# Designing a minibinder against a Thermoprotei biotin attachment protein

This site poses a problem of mixed chemistry. Leucine, isoleucine, proline and tryptophan side chains lie among charged groups on the target's strands and loops, so a binder has to cover nonpolar surface while accommodating polar neighbours. The target is a biotin attachment protein from Thermoprotei, possibly a single domain of it, and the binder is a helical protein of 94 residues.

Target sequence: MIREIVVPKDLWPRRGDWRGKIINIYVSEGDKVSSGDQLFEIEIEKAVLVIESEHNGVIKKILVKPGDDVRPGDPVMIIETSDD

Starting binder: SSDLSVAIRILKVAVGNLKTRPKKEELGLPTDDYEGIKKFINPQLDYLAEEYPDNPLIKEIIKKFREQFKSESEEERKKLLDEIIEIYRKIEQQ

Computed backbone of the complex, before any changes:
């Protein structure tokens, strides 16, 4: 199944207009990933959010680069997930 | 229902950021990172209190975070962090 991996809303601080910045991307297009693998990092204030894969699959496309400003729901990657 | 997956993800991020602080302070980095980390974590604790009002482990870990944030001693903060990590491991095992 083809899915967008987005900036997660559930990890974002509630209330306010918080700004995030991509600071690291741990994977490349074509990489096979498992659930729990680290994909990218976002900085909000001084906190770092490490975003892990929720699925097994293959990274098809990376839509951002380090230094990019991001907000909840912004697409970051495209993954082809397995049914396993 | 009582799915804890979101709570575990939120708490993992919070614990991870508190764990990296001792290394930055050891290297002489500014302690203002702690104030920013608290600003990030506090709204998440409020969310967890609303979503899991009757979960005793969630209530306990929120209390410990709030105790740590009120502490004026780095020694006390490190002690409370160890307690937070212990409660987090119990939550993760649910």
């Amino acid at each position: 199944m083809i899915r967008e991996i987005v900036v997660p809303k559930d990890l974002w601080p509630r209330r306010g207009d918080w700004r995030g910045k991509i600071i690291n991307i741990y994977v490349s297009e074509g990489d096979k990933v498992s659930s729990g693998d680290q994909l990218f990092e976002i900085e909000i204030e001084k906190a770092v959010l490490v975003i892990e894969s929720e699925h097994n699959g293959v990274i098809k496309k990376i839509l951002v680069k380090p230094g990019d400003d991001v907000r909840p729901g912004d697409p970051v990657m495209i993954i082809e997930t397995s049914d396993d | 229902s009582s799915d804890l997956s979101v709570a575990i993800r939120i708490l993992k991020v919070a614990v991870g950021n508190l764990k990296t602080r001792p290394k930055k302070e050891e290297l002489g980095l500014p302690t203002d990172d702690y104030e920013g980390i608290k600003k990030f974590i506090n709204p998440q604790l409020d969310y967890l209190a609303e979503e899991y009002p009757d979960n005793p482990l969630i209530k306990e870990i929120i209390k410990k975070f709030r105790e740590q944030f009120k502490s004026e001693s780095e020694e006390e903060r490190k002690k409370l962090l160890d307690e937070i990590i212990e409660i987090y491991r119990k939550i993760e095992q649910q």

All structures and binding outcomes here are predicted rather than measured. Each design is made from, and compared with, the baseline, meaning the best design so far. Substitutions are always in the binder, and target residues are labelled as such.

## Valine in place of Pro22

Pro22, in helix 1, has no lasting contact with the target. Once valine replaces it, the predicted interaction is strengthened, and this design becomes the baseline. Val22 makes no lasting contact either, so any benefit is probably indirect, perhaps through the local backbone.

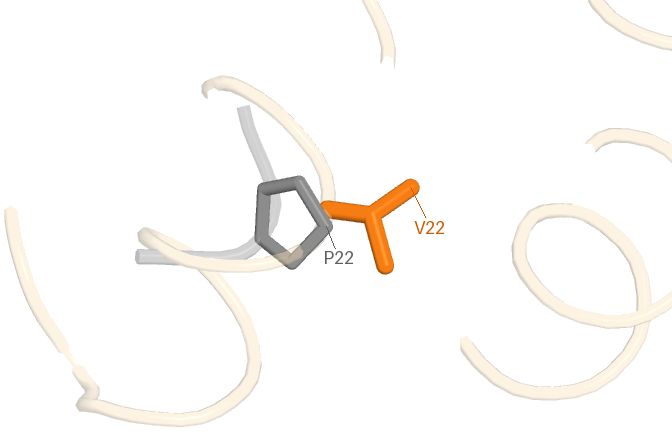
Valine in place of Pro22, with the old side chain gray, the new one orange and no target residue (blue in other close-ups) near enough to draw. The close-ups each come from a single predicted structure, whose polar contacts are dashed; the text goes by what most predictions agree on, which may be fewer bonds.

## Asparagine in place of Gln44

Gln44, in helix 2, hydrogen-bonds to the backbone of target Leu11 and rests against target Pro13. The asparagine variant is predicted to bind worse and is dropped. Asn44 bonds instead to target Trp12 and Arg14, while binder Val13, Ile37 and Phe40 lose contact with target Leu11, Lys46 and Leu49, respectively. In this setting, the new bonds seem not to repay the lost packing.

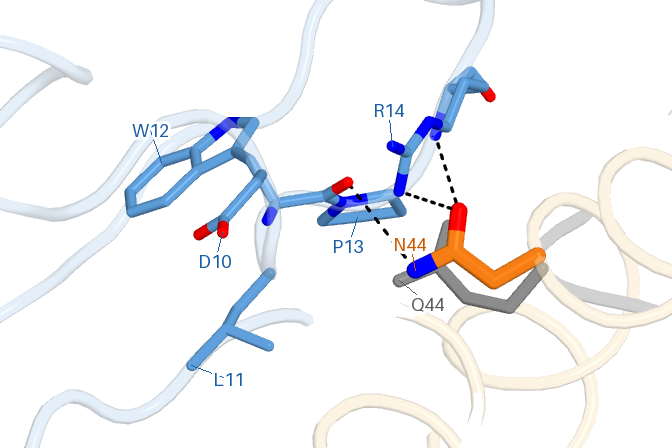
Asparagine in place of Gln44, beside target Leu11, Trp12, Pro13 and Arg14.

## Isoleucine in place of Leu4

Leu4, early in helix 1, does not engage the target. Isoleucine is expected to leave the binder about as potent as the baseline, which stays. Ile4 also remains off the interface, where swapping similar side chains plausibly matters little.

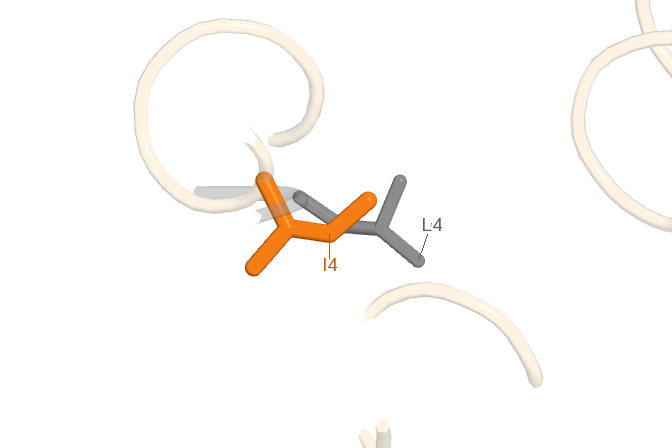
Isoleucine in place of Leu4, with no target residue close enough to show.

## Alanine in place of Gly16

Gly16, in helix 1, has no persistent target partner. In this model, alanine appears to leave the binder better at binding, and it is carried forward. Ala16 gains no partner, but alanine favors helices more than glycine does and may steady the segment bearing the binder's interface residues Val13 and Asn17.

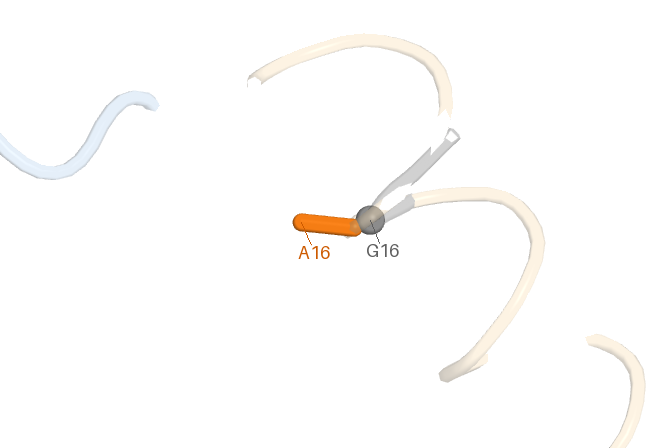
Alanine in place of Gly16, with no target residue in range.

## Arginine in place of Gln44

In the current baseline, Gln44 hydrogen-bonds to the backbone of target Leu11. With arginine, modelled binding moves downward, so glutamine stays. Arg44 keeps that bond and touches target Trp12, but the binder repositions. Its Lys12 trades target Glu52 for Glu54, and its Asn17 loses target Ala47 and Val48. The longer side chain may be hard to fit without disturbing helix 1's contacts.

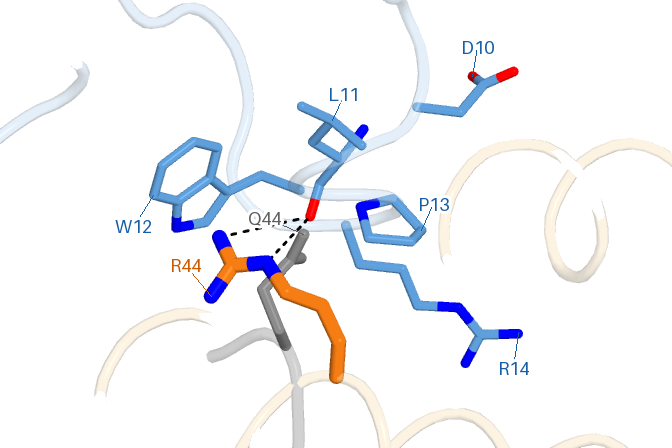
Arginine in place of Gln44, near target Leu11, Trp12 and Arg14.

## Glutamate in place of Ile37

Ile37, in helix 2, lies against target Lys46. Once glutamate is introduced, the predicted interaction is severely undermined, and the baseline stands. No reliable binding arrangement emerges. Although glutamate could pair with lysine, isoleucine probably suits the nonpolar stem of that side chain better.

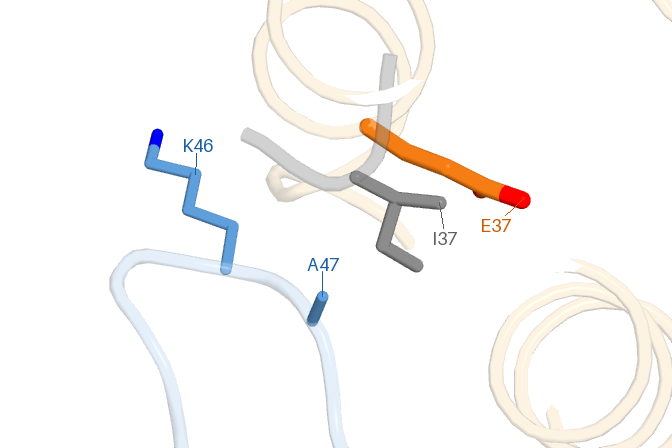
Glutamate in place of Ile37, with target Lys46 and Ala47.

## Leucine in place of Phe40

Phe40, in helix 2, nestles among target Pro13, Ile44, Ala47 and Leu49. The leucine variant is predicted to bind far worse and is discarded. Leu40 keeps these partners except target Ile44, while binder Lys39 loses target Glu45 and binder Pro43 loses target Trp18. Polar contacts appear elsewhere, but leucine seems too small to fill this nonpolar patch.

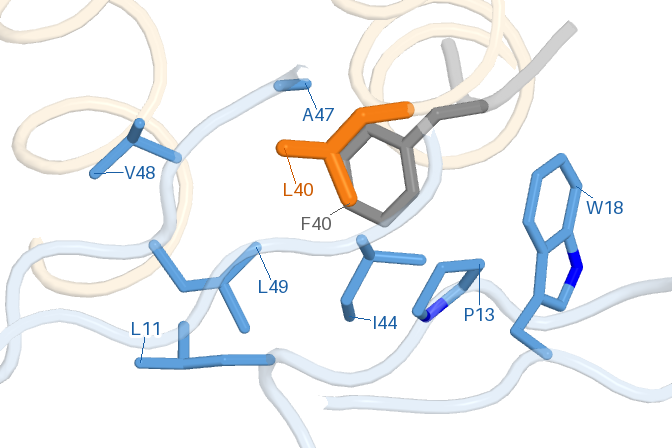
Leucine in place of Phe40, among target Pro13, Ile44, Ala47 and Leu49.

## Arginine in place of Tyr47

Tyr47, in helix 2, lies along target Arg14 and hydrogen-bonds to it. Arginine is expected to make the binder much less potent, so tyrosine remains. Arg47 reaches the backbone of target Asp10 and Trp12 but puts a positive charge against target Arg14, and repulsion likely outweighs the new bonds.

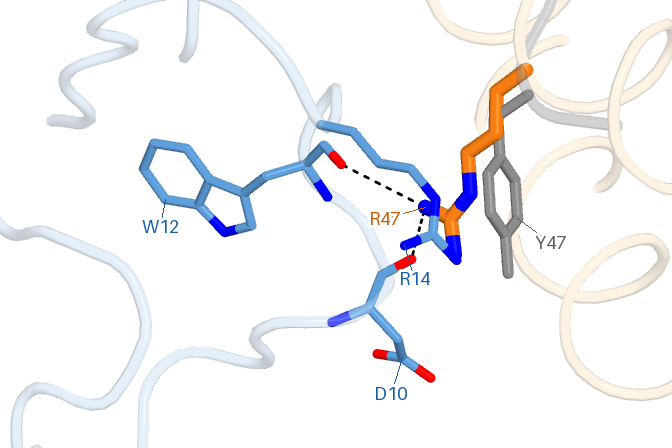
Arginine in place of Tyr47, with target Asp10, Trp12 and Arg14.

## Proline in place of Lys39

Lys39, in helix 2, touches target Trp18 and forms a salt bridge with target Glu45. In this model, proline leaves the binder far worse at binding, and it is not kept. The complex has no dependable geometry. Proline removes the charge and lacks the backbone NH that helices use, so either could be responsible.

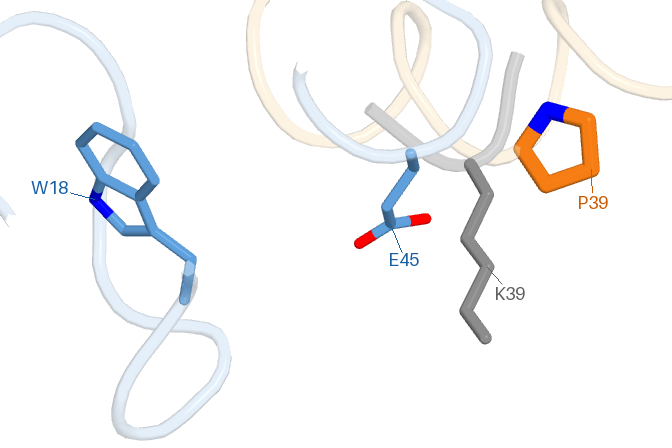
Proline in place of Lys39, beside target Trp18 and Glu45.

## Methionine in place of Ile10, serine in place of Asp33

Ile10, in helix 1, only grazes target Asp10, Leu11 and Arg14, while Asp33, in helix 2, meets target Lys46. With both substitutions, modelled binding falls sharply, and neither is retained. Met10 presses against target Asp10 and Pro13, and Ser33 loses its partner. The binder settles differently, giving up the salt bridge from its Lys12 to target Glu52. Crowding at one position or lost contact at the other could explain the decline.

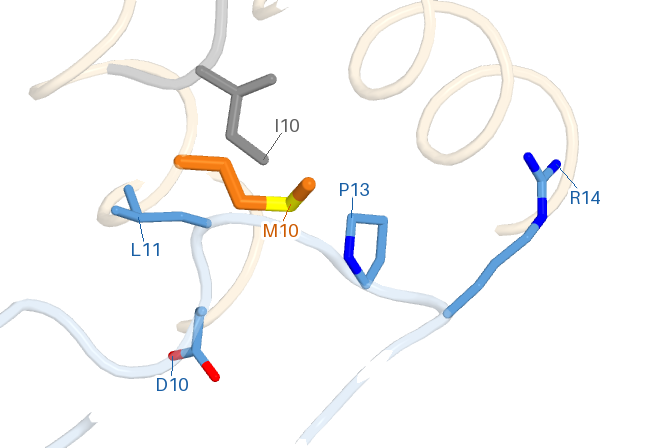
Methionine in place of Ile10, near target Asp10, Leu11, Pro13 and Arg14.

## Glutamine in place of Ile37

Ile37 rests on target Lys46. Once glutamine takes its place, the predicted interaction is greatly weakened, so isoleucine stays. As with glutamate, the binder cannot be placed with confidence. Since glutamine is neutral, the shared problem is probably the loss of a branched, nonpolar side chain rather than charge alone.

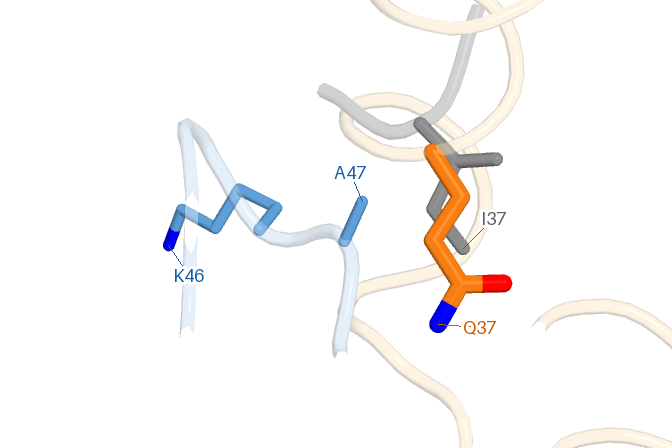
Glutamine in place of Ile37, with target Lys46 and Ala47.

## Glutamate in place of Asp33, histidine in place of Phe40

Asp33 contacts target Lys46, and Phe40 covers target Pro13, Ile44, Ala47 and Leu49. This variant is predicted to bind far worse and is set aside. It yields no trustworthy complex. The smaller, more polar histidine ring may suit the patch poorly, but its effect cannot be separated from that of Glu33.

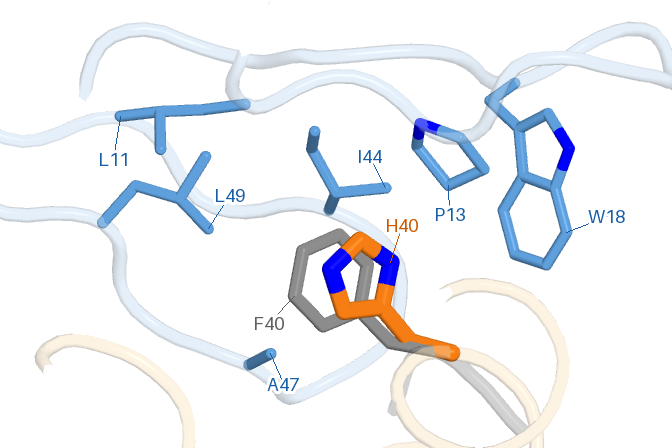
Histidine in place of Phe40, overlaid on the earlier design's pose among target Pro13, Ile44, Ala47 and Leu49.

## Alanine in place of Pro43, lysine in place of Glu74

Pro43, in helix 2, touches target Trp18, while Glu74, in helix 4, has no regular target contact. Together, the substitutions are expected to make the binder more potent, and both enter the baseline. Ala43 meets target Pro13 as well as Trp18, binder Ile37 gains target Ala47, and binder Phe40 gains target Trp18. Removing proline may let helix 2 sit more snugly. Lys74 stays off the interface but could still contribute, so neither earns sole credit.

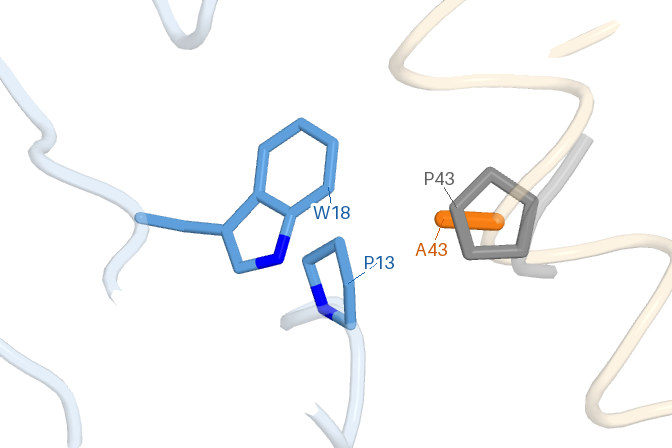
Alanine in place of Pro43, against target Pro13 and Trp18.

## Asparagine in place of Gln44, alongside Ala43

Gln44 bonds to the backbone of target Leu11 and touches target Pro13. In this model, asparagine leaves the binder no better or worse at binding, and the baseline is unchanged. Asn44 preserves both contacts, though binder Tyr47 loses its hydrogen bond to target Arg14. The contrast with the earlier asparagine design suggests that tolerance for a shorter amide depends on the surrounding sequence.

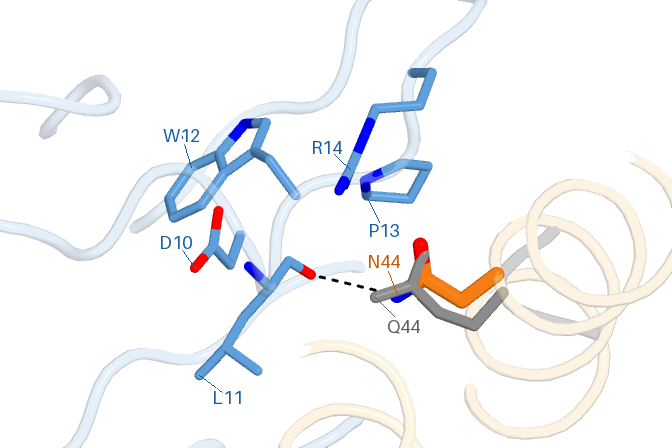
Asparagine in place of Gln44, with target Leu11, Pro13 and Arg14.

## Glutamate in place of Thr20

Thr20, in helix 1, forms no sustained target contact. With glutamate, modelled binding moves neither up nor down to any clear extent, and threonine stays. Glu20 finds no partner either, which probably explains why its charge matters little.

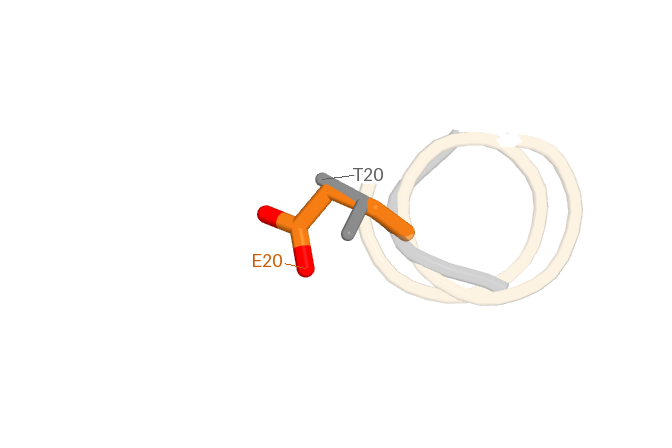
Glutamate in place of Thr20, with no target residue near enough to draw.

## Tyrosine in place of Phe40

Phe40 now contacts target Pro13, Trp18, Ile44, Ala47 and Leu49. Once tyrosine replaces it, the predicted interaction is strengthened, and the substitution is kept. Tyr40 retains all but target Trp18 and adds a hydrogen bond to the backbone of target Leu11. It likely benefits from preserving the ring size that leucine and histidine lack while adding a polar anchor.

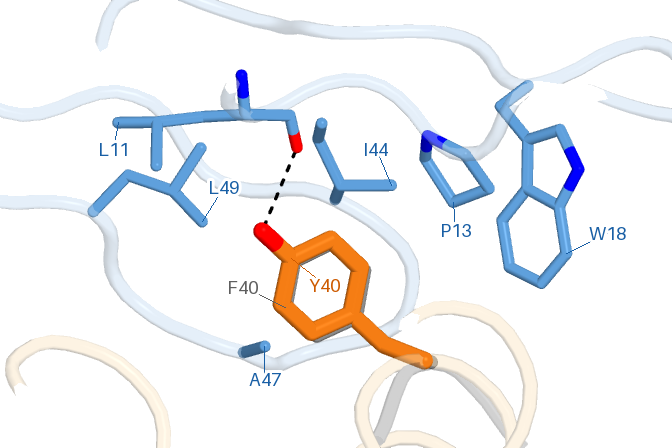
Tyrosine in place of Phe40, among target Leu11, Pro13, Ile44, Ala47 and Leu49.

## What this target wants from a binder

The best design carries Ala16, Val22, Tyr40, Ala43 and Lys74. It is predicted to bind far better than the starting binder, with a confidently modelled interface.

Final binder: SSDLSVAIRILKVAVANLKTRVKKEELGLPTDDYEGIKKYINAQLDYLAEEYPDNPLIKEIIKKFREQFKSESKEERKKLLDEIIEIYRKIEQQ

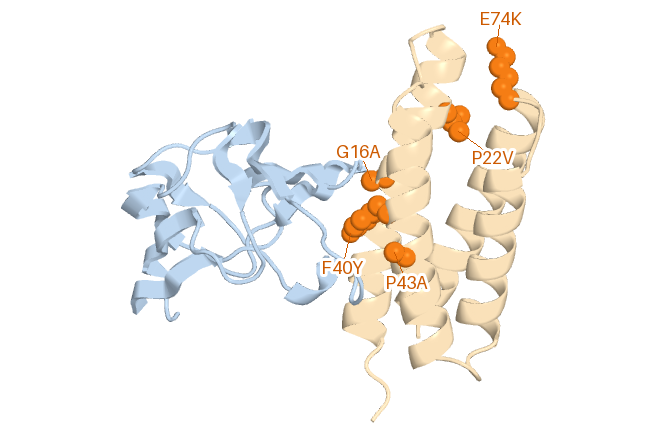
The whole final complex, with the target pale blue, the binder pale orange and side chains that differ from the start as orange spheres.

On helix 2, the predictions favor a large aromatic at position 40, preferably tyrosine, covering target Pro13, Ile44, Ala47 and Leu49 and bonding to the target's Leu11 backbone. Around it they favor nonpolar Ile37 against target Lys46 and Ala47, Lys39 paired with target Glu45, an amide at 44 (most consistently glutamine), and Tyr47 along target Arg14. Small Ala43 fits against target Pro13 and Trp18, though it is tested only with Lys74.

On helix 1, Arg9 and Lys12 pair with target Asp10 and Glu52, Val13 covers target Leu11 and Leu49, and Asn17 bonds to the target's Val48 backbone. These positions are never varied, so their preferences are untested. Ala16 and Val22 improve predicted binding without lasting contacts of their own.

The predictions disfavor glutamate or glutamine at 37, proline at 39, leucine at 40, and arginine at 44 or 47. Extra hydrogen bonds appear to be a poor trade when they cost nonpolar packing or bring like charges together.